Designing a minibinder against a 3-dehydroquinate dehydratase

A loop phenylalanine, lying between an exposed β-strand and a helix, was the landmark of this site on the 3-dehydroquinate dehydratase of Dictyoglomus turgidum.

Target sequence: MIKVLVLHGPNLNLLGVREPNIYGRVDFQTLNNLILQKAKEREIEVEIKQSNFEGQLIDWIQEYRDWADAIIINPGALTHYSYSLRDALLAFGKPVIEVHISNIYKREEFRHHSVIAPVALGQISGFGVNSYLLALEAIFLYFNK

Starting binder, 73 residues: VEQFYPLIDLAFEIFLNDPEGDEIEKNFLIRLKDKDGEMTIEATARARFDPDAGPGEPPYKLLSSEIKIIENN

Backbone model:
Amino acid sequence: MIKVLVLHGPNLNLLGVREPNIYGRVDFQTLNNLILQKAKEREIEVEIKQSNFEGQLIDWIQEYRDWADAIIINPGALTHYSYSLRDALLAFGKPVIEVHISNIYKREEFRHHSVIAPVALGQISGFGVNSYLLALEAIFLYFNK
Amino acid sequence: VEQFYPLIDLAFEIFLNDPEGDEIEKNFLIRLKDKDGEMTIEATARARFDPDAGPGEPPYKLLSSEIKIIENN
Repeated sequence: MIKVLVLHGPNLNLLGVREPNIYGRVDFQTLNNLILQKAKEREIEVEIKQSNFEGQLIDWIQEYRDWADAIIINPGALTHYSYSLRDALLAFGKPVIEVHISNIYKREEFRHHSVIAPVALGQISGFGVNSYLLALEAIFLYFNK
Repeated sequence: VEQFYPLIDLAFEIFLNDPEGDEIEKNFLIRLKDKDGEMTIEATARARFDPDAGPGEPPYKLLSSEIKIIENN
């Protein structure tokens, strides 16, 4: 059974509350329920964590290093500047998929750069909450080739 | 990167079945790599609610798409 750590970075717990034109109307609990349903469909075991703290995300990457076969991470704004998070994901040494709910390339110019993408297996953005579901499918395909 | 080709079909199925009102526009990116190369999909797609869609058909009809698929091997 494939084991995936799903990490939601800063402010993702506010999904459904702010900026529905950018993030859609699905709330954070519904997002996590959809992740659990898709994981069950693919026989993927998931652990889902959210923090507004960079260091907490890093600690979870380290804590789950032996358990997780892959990580799905929405780093929020950390994706643009957190080399500490990048280094933690690199040290994890297994597949990482970076996800974003909005298309970061259609927003402010500073959002066009990801320091996470170079250490990730891939990046999926702009599908709303389905970016996470596509990431789960990609992990399934990666390990079941 | 051929192992990820089924993801392309799933991405468009999701887009055409995502209920967001009468007309929708999405901009999305998928980039995935493996030992054989990297696949990137960059797309802007527009769809409109299809009141004539039958059971099992997507509720949205694709109006236009600007799709760029790049494979680097």

That phenylalanine was target F127. The binder's first helix lay along target N130 to Y142, while its first strand paired through backbone hydrogen bonds with target L121, Q123 and S125. All structures and outcomes here were computed, and none was confirmed by experiment. Each mutant was made from the best design so far, the incumbent, and compared with it. Substitutions always refer to the binder, and the residues they touch belong to the target.

Mutant 1. Q3F/L7T changed the first helix, where Q3 had rested against target K145 and L7 against L134 and E137. The pair ranked far lower. No reliable complex emerged. Threonine is shorter than leucine and less suited to a helix, which may have mattered, but Q3F could share the blame.

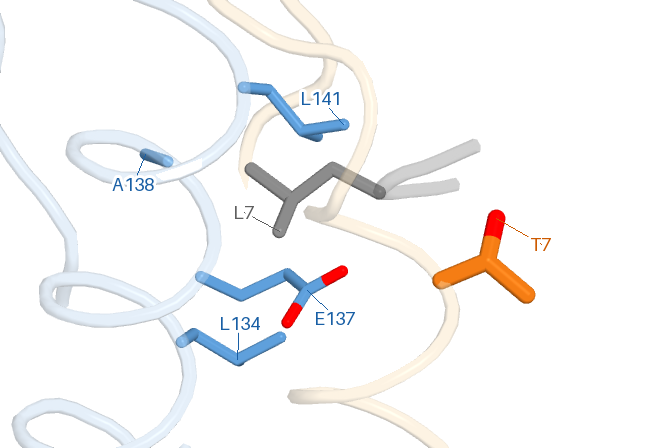
L7T laid onto the earlier pose near target L134, E137, A138 and L141, with the old side chain gray, the new one orange and the target's residues blue. The close-ups each come from a single predicted structure, whose polar contacts are dashed; the text follows the consensus of the predictions, so the two can differ.

Mutant 2. N27R/L32E altered the strand, where N27 had made a backbone hydrogen bond to target N103 and touched K106, and L32 had met A138. The calculation strongly disfavored it. The binder's placement became uncertain, perhaps because arginine faced a like charge or glutamate entered nonpolar surroundings.

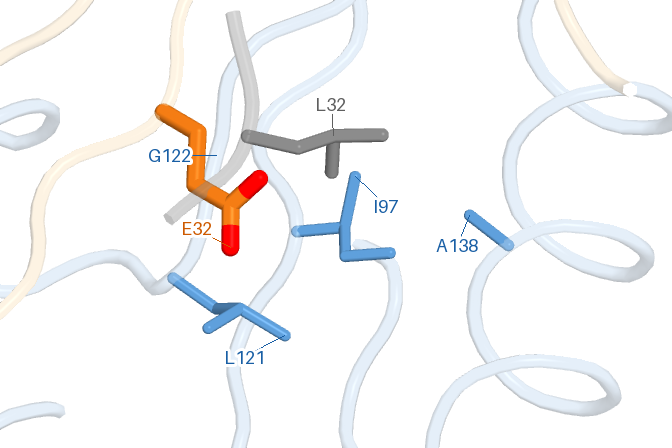
L32E near target I97, L121, G122 and A138.

Mutant 3. N27S/L29F replaced the same asparagine and a leucine that had lain against target Y105 while pairing with the S125 backbone. This mutant came out ahead in the prediction and became the incumbent. S27 hydrogen-bonded to N103, and F29 kept the leucine's contacts while reaching Q123. Elsewhere binder F4 gained target A138, while L10 and L32 loosened their contacts. A compact polar group or a broader ring could have helped; neither was tested alone.

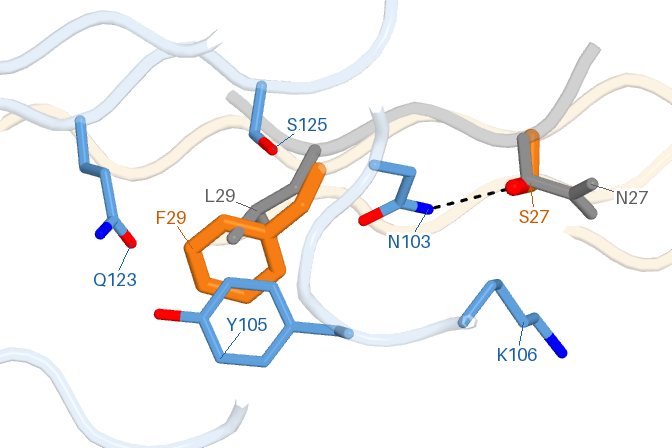
L29F and N27S among target N103, Y105, K106, Q123 and S125.

Mutant 4. F4M/A11V changed F4, which had sat against target A138 and Y142, and A11, which had nestled against F127 and L134. Binding was predicted to weaken greatly. With no dependable pose to inspect, both the lost ring and crowding by valine remained plausible causes.

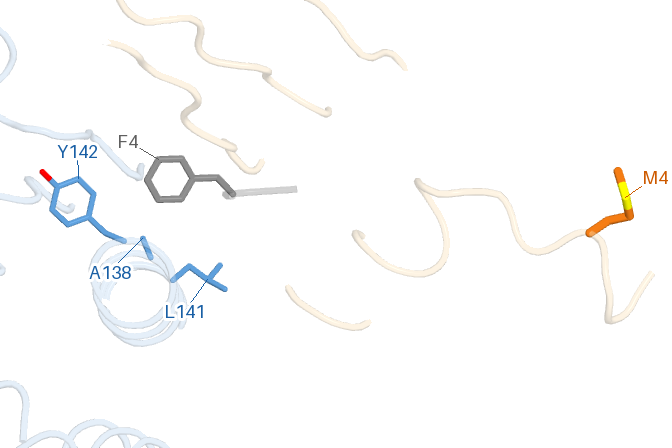
F4M laid onto the earlier pose beside target A138, L141 and Y142.

Mutant 5. In L7M/K33L, the old leucine had touched target L134, E137 and A138. The lysine had hydrogen-bonded to the A120 backbone and both paired with and leaned on L121. The mutant fell far behind in the prediction. It yielded no trustworthy complex, leaving open whether methionine fitted poorly or the lysine was missed.

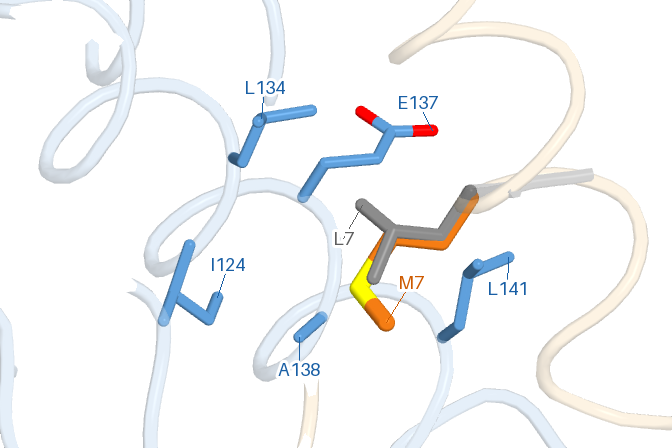
L7M near target I124, L134, E137, A138 and L141.

Mutant 6. F4W/I30L replaced the ring beside target A138 and Y142 and an isoleucine that had touched I124 and F127. It ranked far higher and became the incumbent, retaining N27S/L29F. W4 reached L121 in addition to A138 and Y142, while L30 kept only F127. Binder F15 now met F127, L10 regained E137, and K33 added a hydrogen bond to the P118 backbone. The larger ring plausibly filled the space between the target's helix and strand, although I30L may also have helped the binder settle.

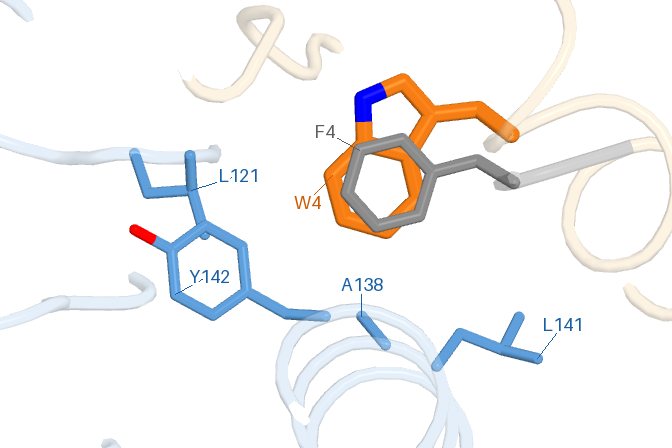
F4W among target L121, A138, L141 and Y142.

Mutant 7. I14T/D22T removed an isoleucine lying against target N130 and L134 and a loop aspartate that had formed a salt bridge with R25. The calculation disfavored this by a wide margin. T14 kept only N130, and T22 had no lasting contact. Binder F15 left target F127 and binder K35 left Y142, and new hydrogen bonds elsewhere did not compensate. Less nonpolar cover over L134 was one possible cause.

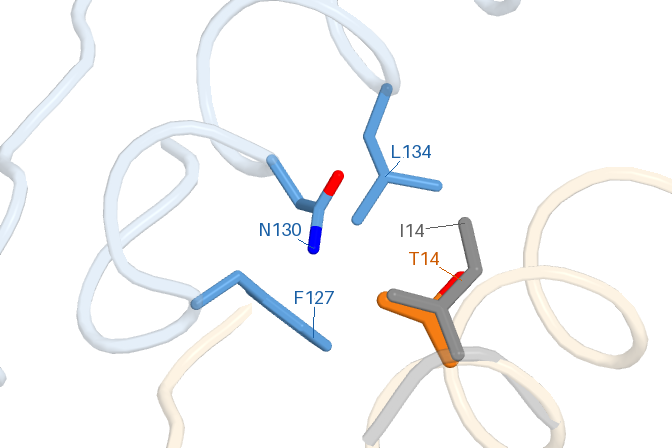
I14T beside target F127, N130 and L134.

Mutant 8. D22V/D34E changed that same salt-bridging aspartate and another that had only grazed target L121. The mutant ranked about level with the incumbent, which stayed. Neither new residue held a contact, so the bridge to R25 appeared dispensable.

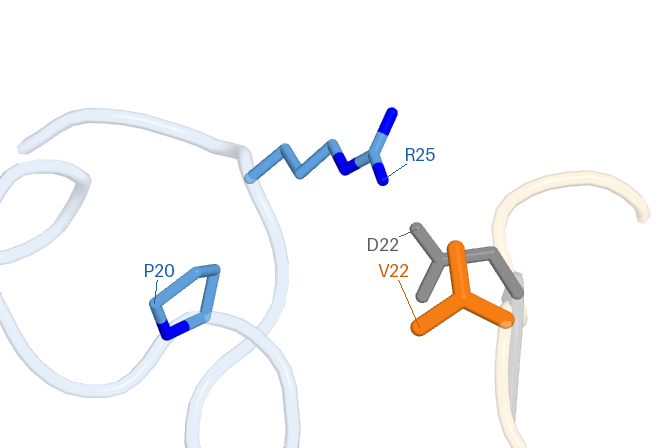
D22V near target P20 and R25.

Mutant 9. E20L/D22T replaced a glutamate that had brushed target V26, again with the partner of R25. A large loss of binding was predicted. Neither new residue engaged the target, and binder F15 and K35 again lost their partners. Since valine had been tolerated at 22, the broken bridge was a poor explanation; a change in the loop's preferred shape was conceivable.

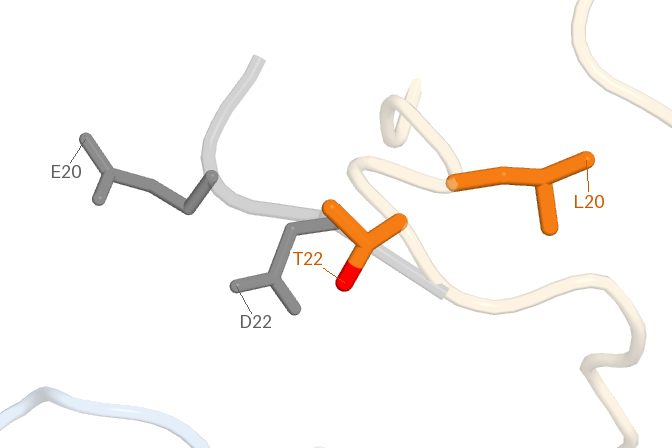
E20L and D22T, with the old binder laid onto the new pose and no target residue close enough to draw.

Mutant 10. L32F/K35E changed a leucine that had lightly touched target L121, G122 and A138, and the lysine resting on Y142. It came out far behind in the prediction. F32 fitted against I97, G122, I124 and A138, but E35 lost Y142 and binder F15 lost F127. Either the ring displaced the binder or glutamate could not stand in for lysine's long aliphatic stem.

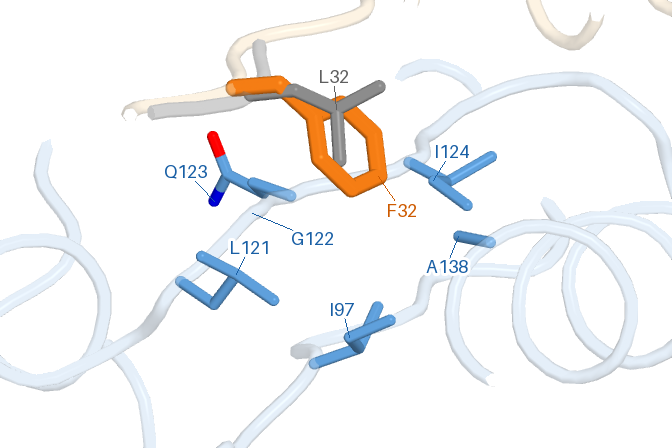
L32F among target I97, L121, G122, Q123, I124 and A138.

Mutant 11. F28E/F29H replaced adjacent strand rings: F28 had covered target G126 and F127, and F29 had touched Y105 and Q123 while pairing with S125. The mutant ranked much lower. No convincing complex formed in the model, probably because polar side chains made poor replacements for this nonpolar surface.

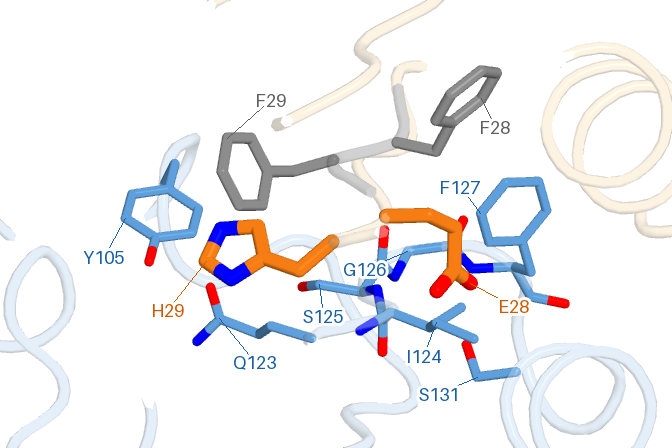
F28E and F29H laid onto the earlier pose near target Y105, Q123, S125, G126 and F127.

Mutant 12. L10F/K35D changed a leucine lying against target L134 and E137, along with the lysine on Y142. The calculation went heavily against it. F10 kept the leucine's partners, but D35 lost Y142 and binder F15 lost F127. A second acid at 35 cast suspicion on that position without clearing L10F.

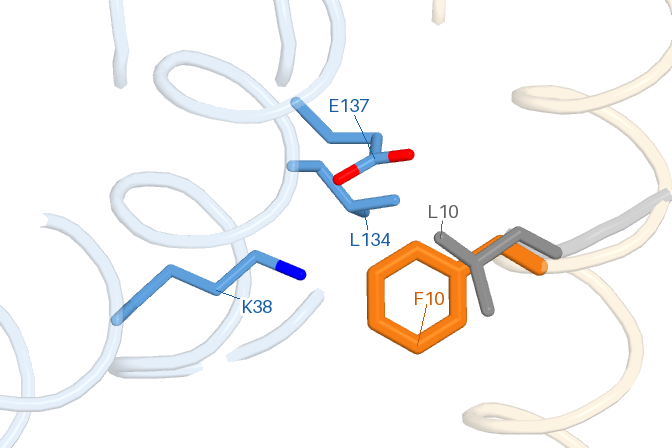
L10F beside target K38, L134 and E137.

Mutant 13. L10I/E20K revisited the leucine on target L134 and E137 and the glutamate skimming V26. Predicted binding weakened sharply. I10 kept both partners and K20 had none, while binder F15 and K35 lost theirs. Isoleucine's branching next to the backbone may have disturbed the helix, though the local contacts did not explain the result.

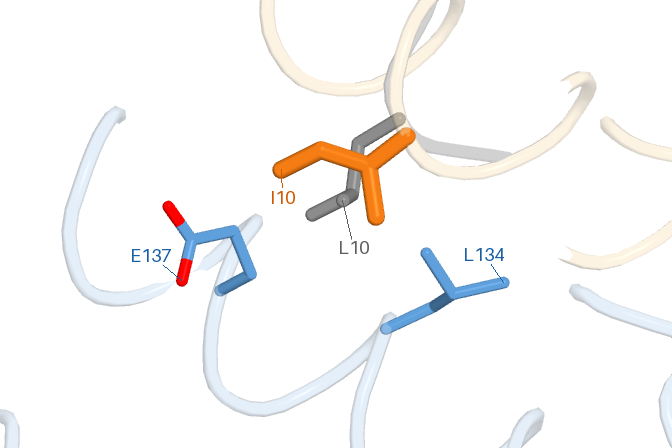
L10I beside target L134 and E137.

Mutant 14. Y5F/I14T combined a tyrosine that had no stable target contact with the isoleucine on target N130 and L134. It ranked far below the incumbent. F5 stayed off the target, T14 again lost L134, and the binder's F15 and K35 contacts disappeared. As I14T had now accompanied two large setbacks, shortening this nonpolar side chain was the likelier cause.

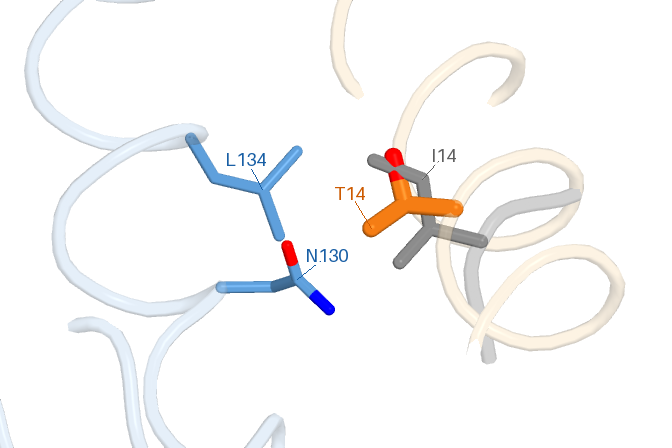
I14T beside target N130 and L134.

Mutant 15. F29I/K33R changed the ring on target Y105 and Q123 and the lysine that had bonded to the P118 and A120 backbones and lain along L121. The prediction put it neither ahead nor behind, and it was not adopted. I29 lost Q123 but kept Y105 and the strand pairing, while R33 reproduced the lysine's contacts. Position 29 apparently did not require a ring.

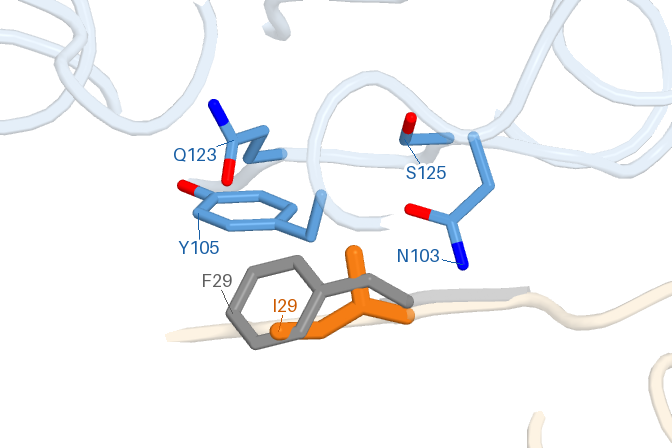
F29I near target N103, Y105, Q123 and S125.

Mutant 16. L10K/K33L replaced the leucine on target L134 and E137 and that same lysine. Predicted binding was essentially unchanged, so the incumbent stood. K10 still touched L134 and formed a salt bridge with E137, perhaps offset by nearby target K38 and R42. L33 lost the bonds to P118 and A120 but kept its pairing and packing with L121. This tolerance pointed toward L7M in mutant 5, although the background had since changed.

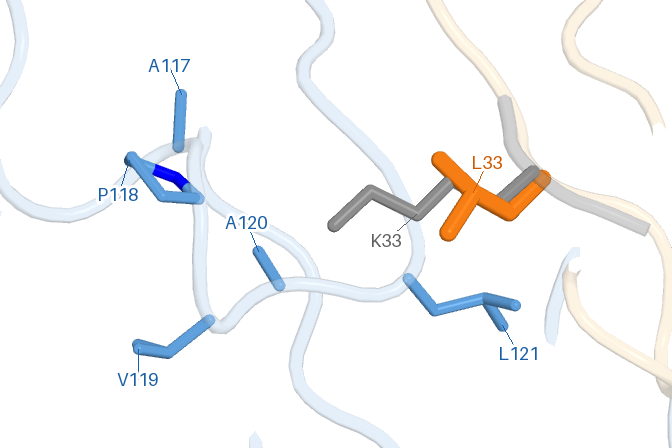
K33L near target A117, P118, V119, A120 and L121.

Mutant 17. L7K/F15N altered L7, then against target E137 and A138, and F15, against F127. The pair was strongly disfavored by the calculation. The model could not place the binder with confidence, plausibly because nonpolar contacts near both ends of the helix had been given up together.

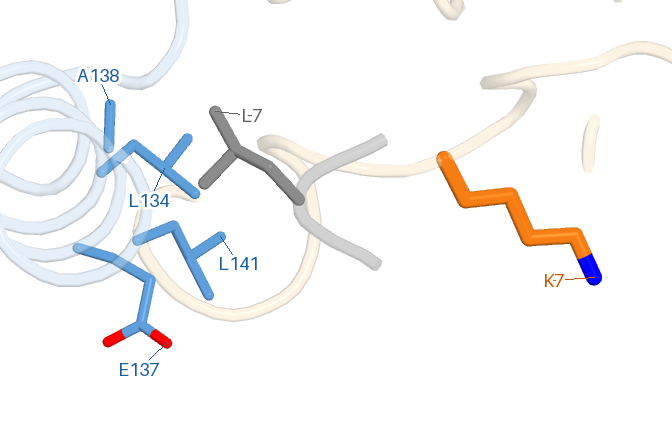
L7K laid onto the earlier pose near target L134, E137, A138 and L141.

Mutant 18. E23D/L32F changed a glutamate at the fringe of target N21 and I22 and the leucine loosely touching L121, G122 and A138. It ranked about the same and was not kept. D23 grazed N21, and F32 met I97, L121, G122, I124 and A138, while binder K33 stopped packing against L121. The ring evidently could fit without bringing a gain, making K35E the stronger suspect in mutant 10.

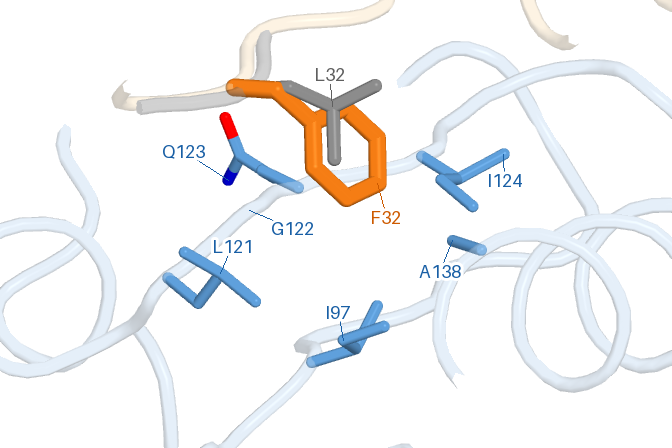
L32F among target I97, L121, G122, Q123, I124 and A138.

Mutant 19. L10I/E25D changed the leucine on target L134 and E137 and a glutamate just reaching K106. It finished far behind in the prediction. I10 kept its partners, D25 had none, and binder F15 and K35 again disengaged, although I14 gained target F127. With lysine tolerated at 10, the repeated setback suggested that isoleucine's shape was the problem.

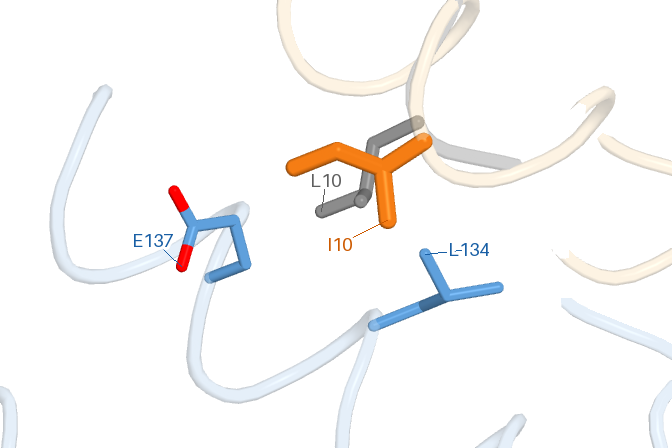
L10I beside target L134 and E137.

The best design was mutant 6, carrying F4W/N27S/L29F/I30L. It ranked far higher than the start and had a confidently predicted interface.

Final sequence: VEQWYPLIDLAFEIFLNDPEGDEIEKSFFLRLKDKDGEMTIEATARARFDPDAGPGEPPYKLLSSEIKIIENN

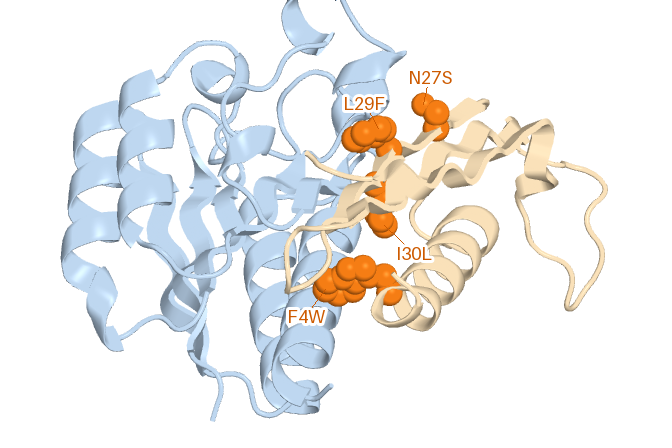
The final complex, with the target pale blue, the binder pale orange and the side chains that differ from the start as orange spheres.

Against this target, the predictions favored a nonpolar helix face beside a paired strand. On the binder's helix, that meant tryptophan at 4 spanning target L121, A138 and Y142, leucine at 7, and small A11 with bulkier I14 and F15 around target F127 and L134. Position 10 accepted leucine or lysine, whose stem could still cover L134. On the strand, the favored design had serine at 27 near target N103, F28 and L30 on F127, a sizable nonpolar residue at 29 on Y105, and backbone pairing through 29, 31 and 33. There was some latitude in the side chains at 32 and 33, and the salt bridge from 22 seemed optional.

The predictions argued against shortening or adding polarity to the nonpolar face, and against isoleucine at 10 or an acid at 35, although paired substitutions left each attribution tentative. Every lower-ranking mutant that still had a clear pose had lost both binder F15 on target F127 and binder K35 on target Y142, so the calculation appeared to favor keeping both ends of this interface seated.